# Nanobody mutations at the surface of a GGDEF domain-containing protein

A loop aspartate, approached by four residues of the starting nanobody, stood out at the binding site on the target, a GGDEF domain-containing protein from an Actinomycetes bacterium. All structures and binding effects described here were predicted by computation, and none was measured.

Target sequence: MENNNELFFDLFFKNNGEIDLLTGTIAPSQFNQIVRRDSQLSDRSNSKLSIICLNINISEFSILYPSEDIKLALENALIAANFELTKIFRSSDCICRISQLGFWVLVTEVNSDISKKLLKRVAEVLPDYFDIEISHRTKGQSQLDWYSQIDELHFRSN

Starting nanobody: EVQLAESGGGLVEPGGSLRLSCAASGRTSSIRVMGWGRQAPGKQRELVATIFRSGITHYVDSVKGRFTISRDNAKNTVYLQMNSLKPEDTAVYYCNAARIYSEDADFYSWGQGTQVTVSS

The two are predicted to dock like this:
């Protein structure tokens, strides 16, 4: 069997326009509106804006945590991950389940030193099967361009 | 938490070849990306080649077609095959690895380096 990530995961991934119904994180449409607002604020105040990308690596998950019901195990891992993330991030940070297997966390007003400490803390609490990425928005960068840059980062690593 | 050990550097004539190796130890399950950077005298360190856990590779333009990065997952070892070497390739070559993939190289662990000298 040539297993090339053809495991089709139809995980529970539904929202009500405000929150993701599995994890309770911000729904993607709401997240996008917040990014638009915070991007405008960041440009006006010359403050920093970043997205931390967190994605379950399926191959690593399957090796480290073999399960007879991988769909349920993945859903439980997402719920547990959000629980840990809410302990780390402030209420001003926005956690969104952006995809079936991943979160984006919008983080405002962090300098390079704070972002390093934050990412090290995230790496300490999340299992090794989470891939962790960060993208820093450039002043004046459009949301479309920034999202394309983030998608390219993820595509390069997968 | 990850230790990197480079080998394979040396002196070679222009047009020659070298193969660098880098073995990772420690918390290797956390490594998402490995690669090589280099620093020539008087210059800033630049990324040269990157290989992801997925096997996807990236190269800086100046080495495309001449350098090949590869990975032996069983040995947690990455290789850099350097062909058609030029004097401008002279540098200390550093292995790197990261859990957190970022454009900011400060998130990478770096080895101590191995000298590559291309001269007649």
């Amino acid at each position: 069997m040539e297993n090339n990530n053809e495991l089709f995961f139809d995980l529970f991934f539904k929202n009500n326009g405000e929150i993701d119904l599995l994890t309770g994180t911000i729904a993607p449409s709401q997240f996008n509106q917040i990014v638009r607002r915070d991007s405008q604020l960041s440009d006006r105040s010359n403050s920093k804006l970043s997205i931390i990308c967190l994605n379950i690596n399926i191959s690593e998950f399957s090796i480290l945590y073999p399960s007879e019901d991988i769909k349920l195990a993945l859903e439980n891992a997402l719920i547990a991950a959000n629980f840990e993330l809410t302990k780390i991030f402030r209420s001003s940070d926005c956690i969104c389940r952006i995809s079936q297997l991943g979160f984006w966390v919008l983080v405002t007003e962090v300098n390079s030193d704070i972002s390093k400490k934050l990412l090290k803390r995230v790496a300490e609490v999340l299992p090794d099967y989470f891939d962790i990425e960060i993208s820093h928005r450039t002043k004046g960068q459009s949301q479309l361009d920034w999202y394309s840059q983030i998608d390219e980062l993820h595509f390069r690593s997968n | 938490e990850v230790q990197l050990a480079e080998s394979g550097g040396g002196l070679v004539e222009p047009g020659g070849s070298l193969r660098l190796s880098c073995a990772a130890s420690g918390r290797t399950s956390s490594i998402r990306v490995m690669g090589w950077g280099r620093q020539a005298p008087g210059k800033q360190r630049e990324l040269v080649a990157t290989i992801f856990r997925s096997g996807i590779t990236h190269y800086v333009d100046s080495v495309k077609g001449r350098f090949t990065i590869s990975r032996d997952n069983a040995k947690n070892t990455v290789y850099l095959q350097m062909n058609s070497l030029k004097p401008e390739d002279t540098a200390v070559y550093y292995c790197n690895a990261a859990r957190i993939y970022s454009e900011d190289a400060d998130f990478y662990s770096w080895g101590q380096g191995t000298q590559v000298t291309v001269s007649s």

With each chain numbered sequentially, not by an antibody scheme, this aspartate was target D128, contacted by binder R27, S29, S30 and R99. CDR1 also reached the target strand D131–H136, CDR2 lay against target R156–N158, and CDR3 covered the strand's I132 and the helical target residues K116, L119 and A123. All mutations were in the binder, and each mutant was made from and compared with the current lead.

(1) S54N/R99Q, in CDR2 and CDR3, was predicted to weaken binding greatly. Binder S54 had rested against target N158, while R99 had formed a salt bridge with target D128 and hydrogen bonds to the backbone of A123, P127 and F130. The mutant could not be placed reliably. Removal of the positive charge may have contributed, but the mutations were not separated.

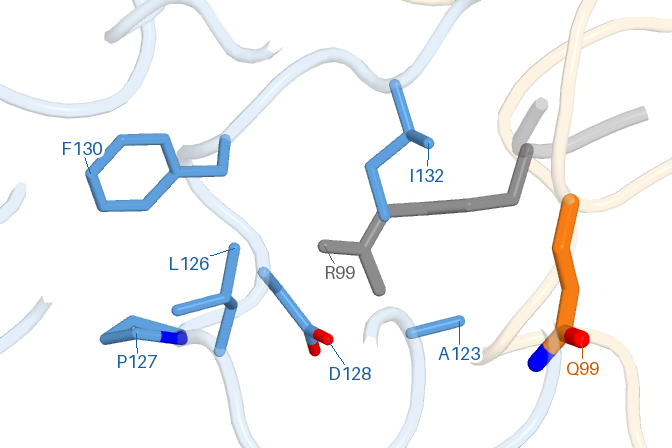
R99Q beside target A123, P127, D128 and F130, with the old side chain gray, the new one orange and target residues blue. In every panel, a dashed line is a polar contact in that particular model; the discussion ignores those that don't recur across predictions.

(2) S29T/Y101A, in CDR1 and CDR3, was predicted to strengthen binding and became the current lead. Binder position 29 exchanged a hydrogen bond to target D128 for packing against E60 and D128. Whereas Y101 had made no steady contact, A101 touched target E133 and formed backbone-to-backbone hydrogen bonds with I132 and I134, as paired strands do. A small side chain may have eased this approach.

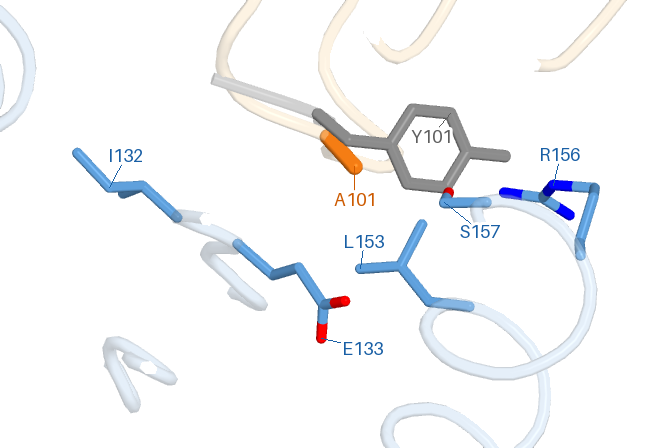
Y101A with target I132, E133, L153 and S157.

(3) D106E, in CDR3, gave a large predicted loss. The aspartate's hydrogen bond to target S112 gave way to packing and a salt bridge between the longer glutamate and target K116. Elsewhere, binder S30, R32 and R53 lost hydrogen bonds, which perhaps outweighed the contacts gained.

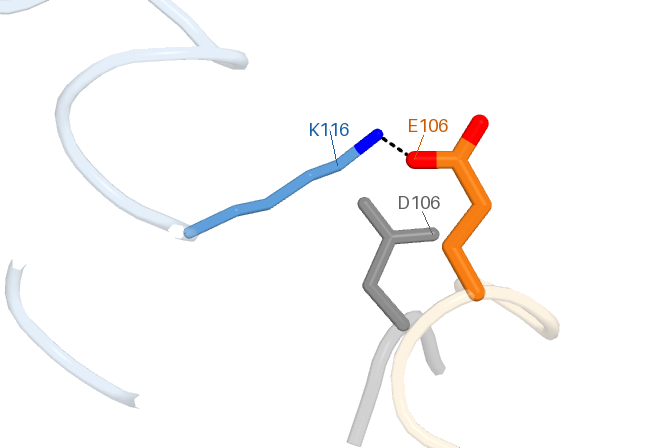
D106E beside target K116, with the old binder overlaid on the new pose.

(4) S54N/E103D, in CDR2 and CDR3, lowered predicted affinity. N54 kept the serine's hydrogen bond to the target R156 backbone but no longer packed against that residue. E103 had hydrogen-bonded to target S135 and Q149, whereas D103 found no steady partner. Aspartate, one carbon shorter, may have lacked the reach.

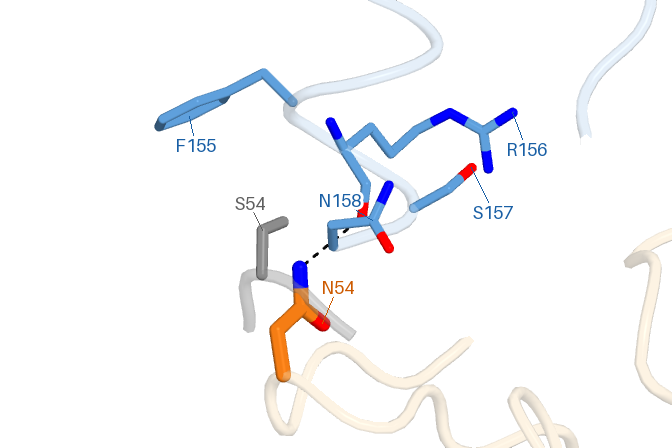
S54N with target F155, R156, S157 and N158.

(5) With R32T/E103N, in CDR1 and CDR3, the modelled interface deteriorated severely. Binder R32 had formed a salt bridge with target E133 and hydrogen bonds with I132, S157 and N158, and E103 had engaged target S135 and Q149. No dependable binding geometry emerged, plausibly because short, neutral side chains could not span these distances.

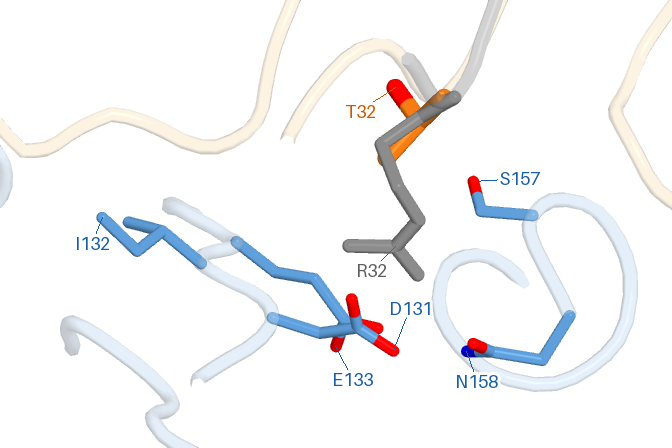
R32T overlaid on the earlier pose, with target D131, E133, S157 and N158.

(6) Predicted binding was far weaker for R53G/F107M, in CDR2 and CDR3. Glycine removed a salt bridge to target D131 and a hydrogen bond to N158. Methionine replaced a ring that had lain against target S115, K116, L119 and I134. The mutant's placement was uncertain, and either change could have been responsible.

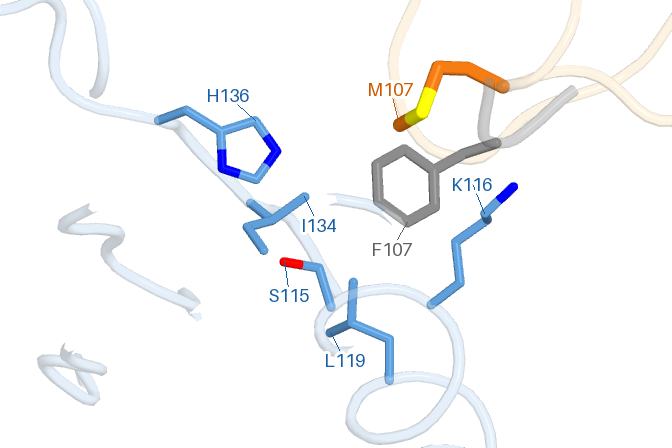
F107M on the earlier pose, with target S115, K116, L119 and I134.

(7) I56V, in CDR2, produced a predicted loss. Isoleucine had touched both target F155 and R156, but valine reached only R156. The missing methyl group appeared to supply useful packing, although contacts also changed in the other loops.

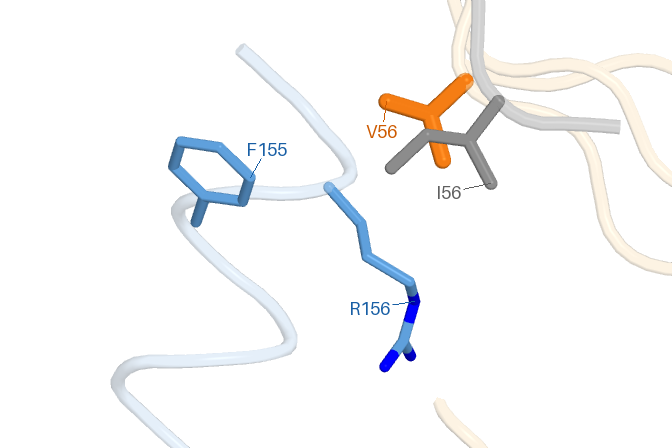
I56V beside target F155 and R156.

(8) D104N/D106W, both in CDR3, sharply lowered predicted affinity. Binder D104 had only grazed target S112 and H136, and D106 had hydrogen-bonded to target S112. The mutant had no well-defined bound position. Losing two negative charges or adding a bulky indole may have disturbed the loop.

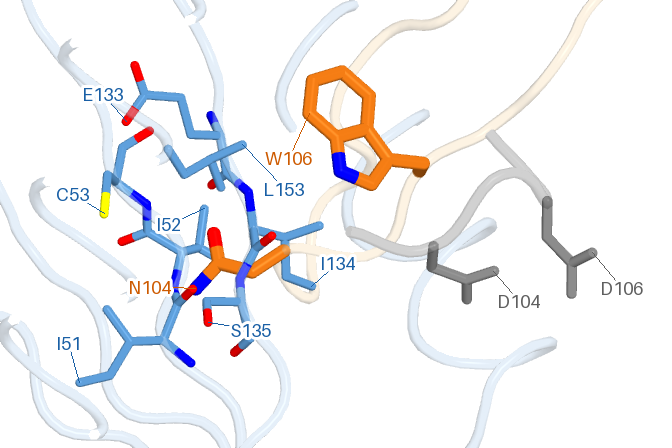
D104N/D106W on the earlier pose, with target I51–C53, E133–S135 and L153.

(9) F52W/D106E, in CDR2 and CDR3, improved the modelled interface, and both mutations were carried forward. W52 kept the phenylalanine's contacts with target R156 and S157, and its larger ring also reached L153. Binder position 106 left target S112 to contact K116 and hydrogen-bond to H136. Because D106E alone had been unfavorable in the same lead, tryptophan evidently made the difference, either directly or by changing how the glutamate fitted.

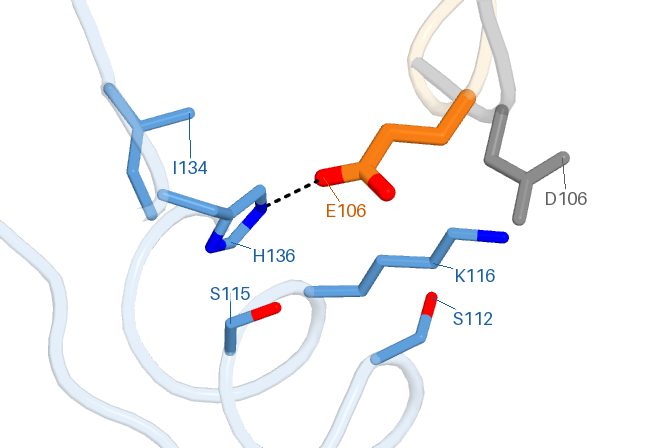
D106E with target S112, K116 and H136.

(10) R32P/R53I, in CDR1 and CDR2, was predicted to weaken binding drastically. The arginines had paired with target E133 and D131, respectively, and both had hydrogen-bonded to the target S157 backbone. Proline and isoleucine side chains offer neither charge nor hydrogen-bond donors, which probably explained why no reliable complex was obtained.

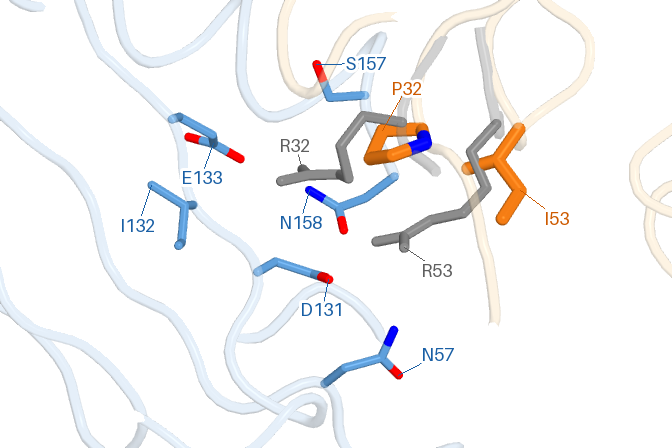
R32P/R53I on the earlier pose, with target D131, E133, S157 and N158.

(11) S30G, in CDR1, gave a predicted gain and joined the current lead. Serine had hydrogen-bonded to target D131 and the D128 backbone, while glycine merely brushed D131, so the local contacts did not explain the result. Binder S54 gained a backbone-to-backbone hydrogen bond with target R156, suggesting that added flexibility let the loops settle differently.

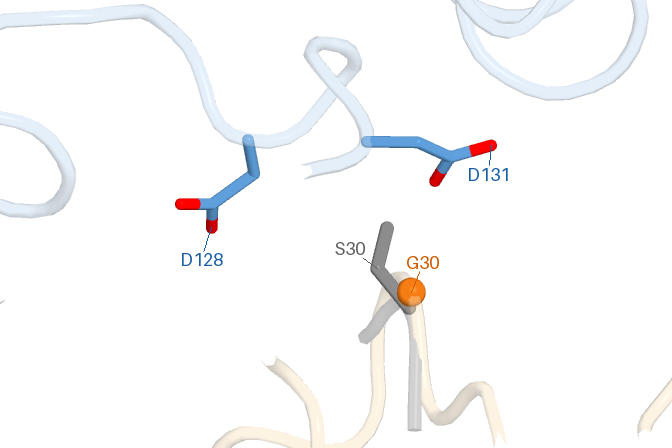
S30G beside target D128 and D131.

(12) G30P/I56L, in CDR1 and CDR2, made predicted binding much weaker. Binder position 30 traded its light touch on target D131 for packing against E60. Leucine, like valine earlier, kept target R156 but lost F155, and the new backbone bond of binder S54 disappeared. Proline's rigidity and leucine's different branching were both plausible causes.

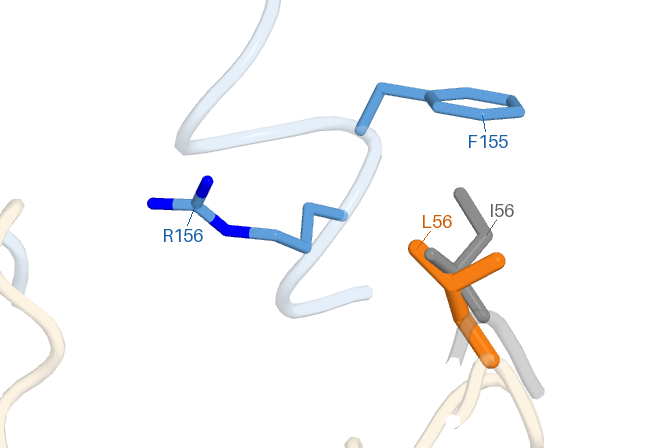
I56L beside target F155 and R156.

(13) E103W, in CDR3, caused a large predicted loss. Glutamate had hydrogen-bonded to target S135 and Q149, and with tryptophan the nanobody could not be positioned with any certainty. This single mutation suggested that the polar patch suited a slender hydrogen-bond acceptor better than a bulky ring.

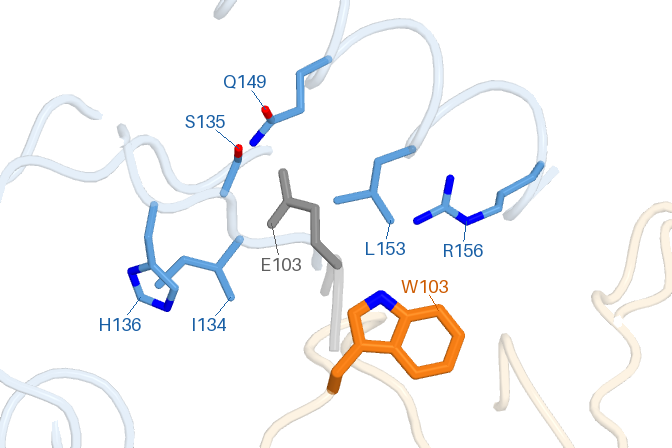
E103W on the earlier pose, with target S135, H136, Q149 and L153.

(14) For T29S/E103G, in CDR1 and CDR3, predicted affinity was far lower. T29 had rested on target E60 and D128, and glycine deleted the side chain that reached target S135 and Q149. No trustworthy arrangement was found. The result matched the other losses involving binder position 103, although T29S may have contributed.

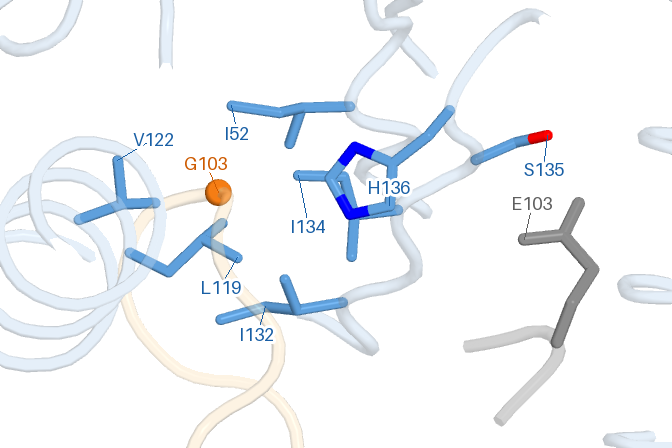
E103G on the earlier pose, with target I132, I134, S135 and H136.

(15) The modelled interface deteriorated greatly with A101F, in CDR3. Alanine had sat against target E133, with its backbone paired to I132 and I134. The phenylalanine mutant had no convincing bound orientation, possibly because its ring crowded this close approach.

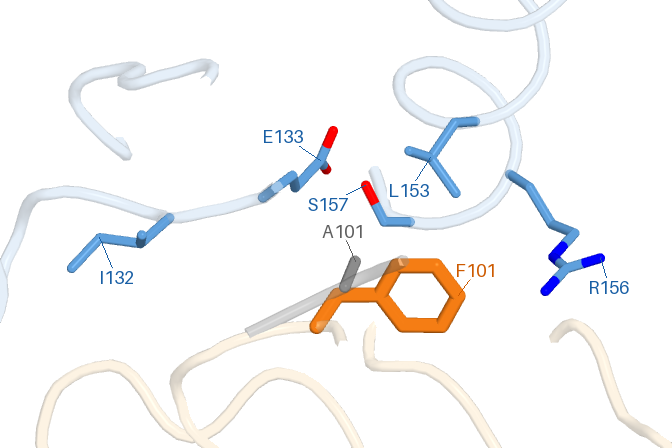
A101F with target I132, E133, L153 and S157.

(16) A101Y, which restored the starting CDR3 residue, was predicted to weaken binding greatly. Tyrosine kept both backbone bonds to target I132 and I134 and added packing against L153, so alanine was not required for strand pairing. However, binder T29 lost target E60, and R32 lost its packing and backbone bond to target S157 while gaining another hydrogen bond there. The reversion isolated alanine's benefit and suggested that a ring disturbed neighboring contacts.

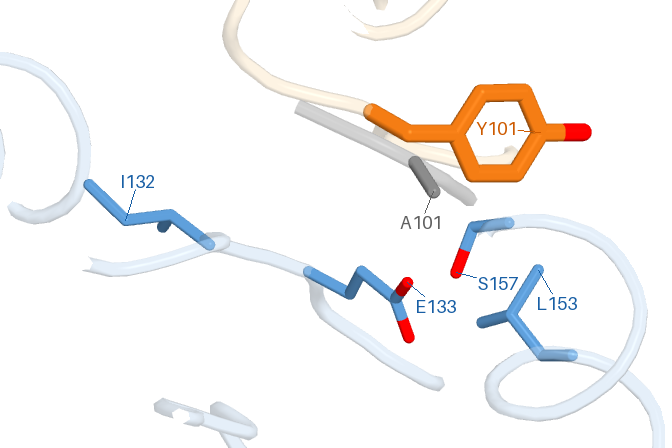
A101Y with target I132, E133, L153 and S157.

(17) R99V/I100F, both in CDR3, gave a large predicted loss. Valine replaced the salt bridge to target D128 with packing against K120 and A123, and phenylalanine added target I134 to the isoleucine's L119 and I132 contacts. The nanobody shifted, and binder R27 also lost its salt bridge to target D128, although R32 gained one. The added hydrophobic contact apparently did not compensate for this rearrangement.

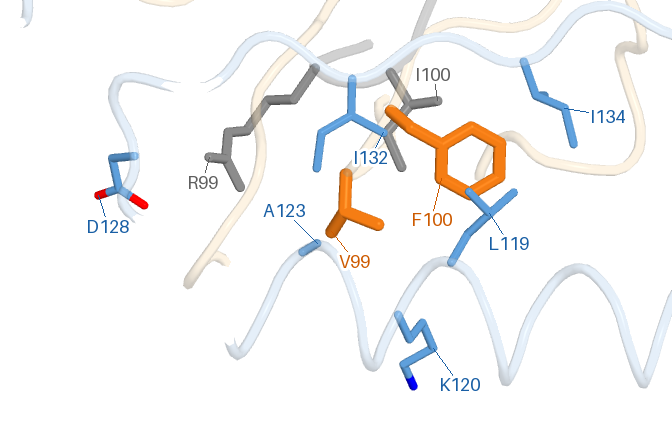
R99V/I100F with target L119, K120, A123, D128, I132 and I134.

The best design was mutant 11, which carried S29T/S30G/F52W/Y101A/D106E. Its interface was modelled with confidence, and its predicted binding was far stronger than that of the starting nanobody.

Final nanobody: EVQLAESGGGLVEPGGSLRLSCAASGRTTGIRVMGWGRQAPGKQRELVATIWRSGITHYVDSVKGRFTISRDNAKNTVYLQMNSLKPEDTAVYYCNAARIASEDAEFYSWGQGTQVTVSS

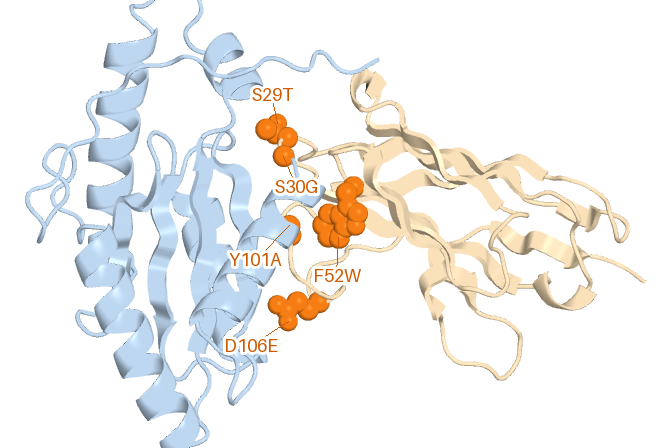
The final complex, with the target pale blue, the binder pale orange and side chains that differ from the start as orange spheres.

Overall, the predictions favored arginines facing the target's acidic residues: binder R27 and R99 at D128, R53 at D131 and R32 at E133. In CDR3 they favored a small alanine at 101, where the backbone paired with the target strand, and a glutamate at 103 long enough to reach target S135 and Q149. Hydrophobic binder residues I100 and F107 covered target L119, I132 and I134. Against target L153–S157, the preferred binder side chains were a large aromatic at 52 and isoleucine at 56. Glycine suited binder position 30, whereas T29 was never isolated and E106 was accepted only alongside W52.

The predictions disfavored aromatic rings at binder positions 101 and 103 and a shorter side chain at 56. Mutants that removed interface arginines, shortened E103 or put proline into CDR1 also had weaker predicted binding, although each carried two mutations.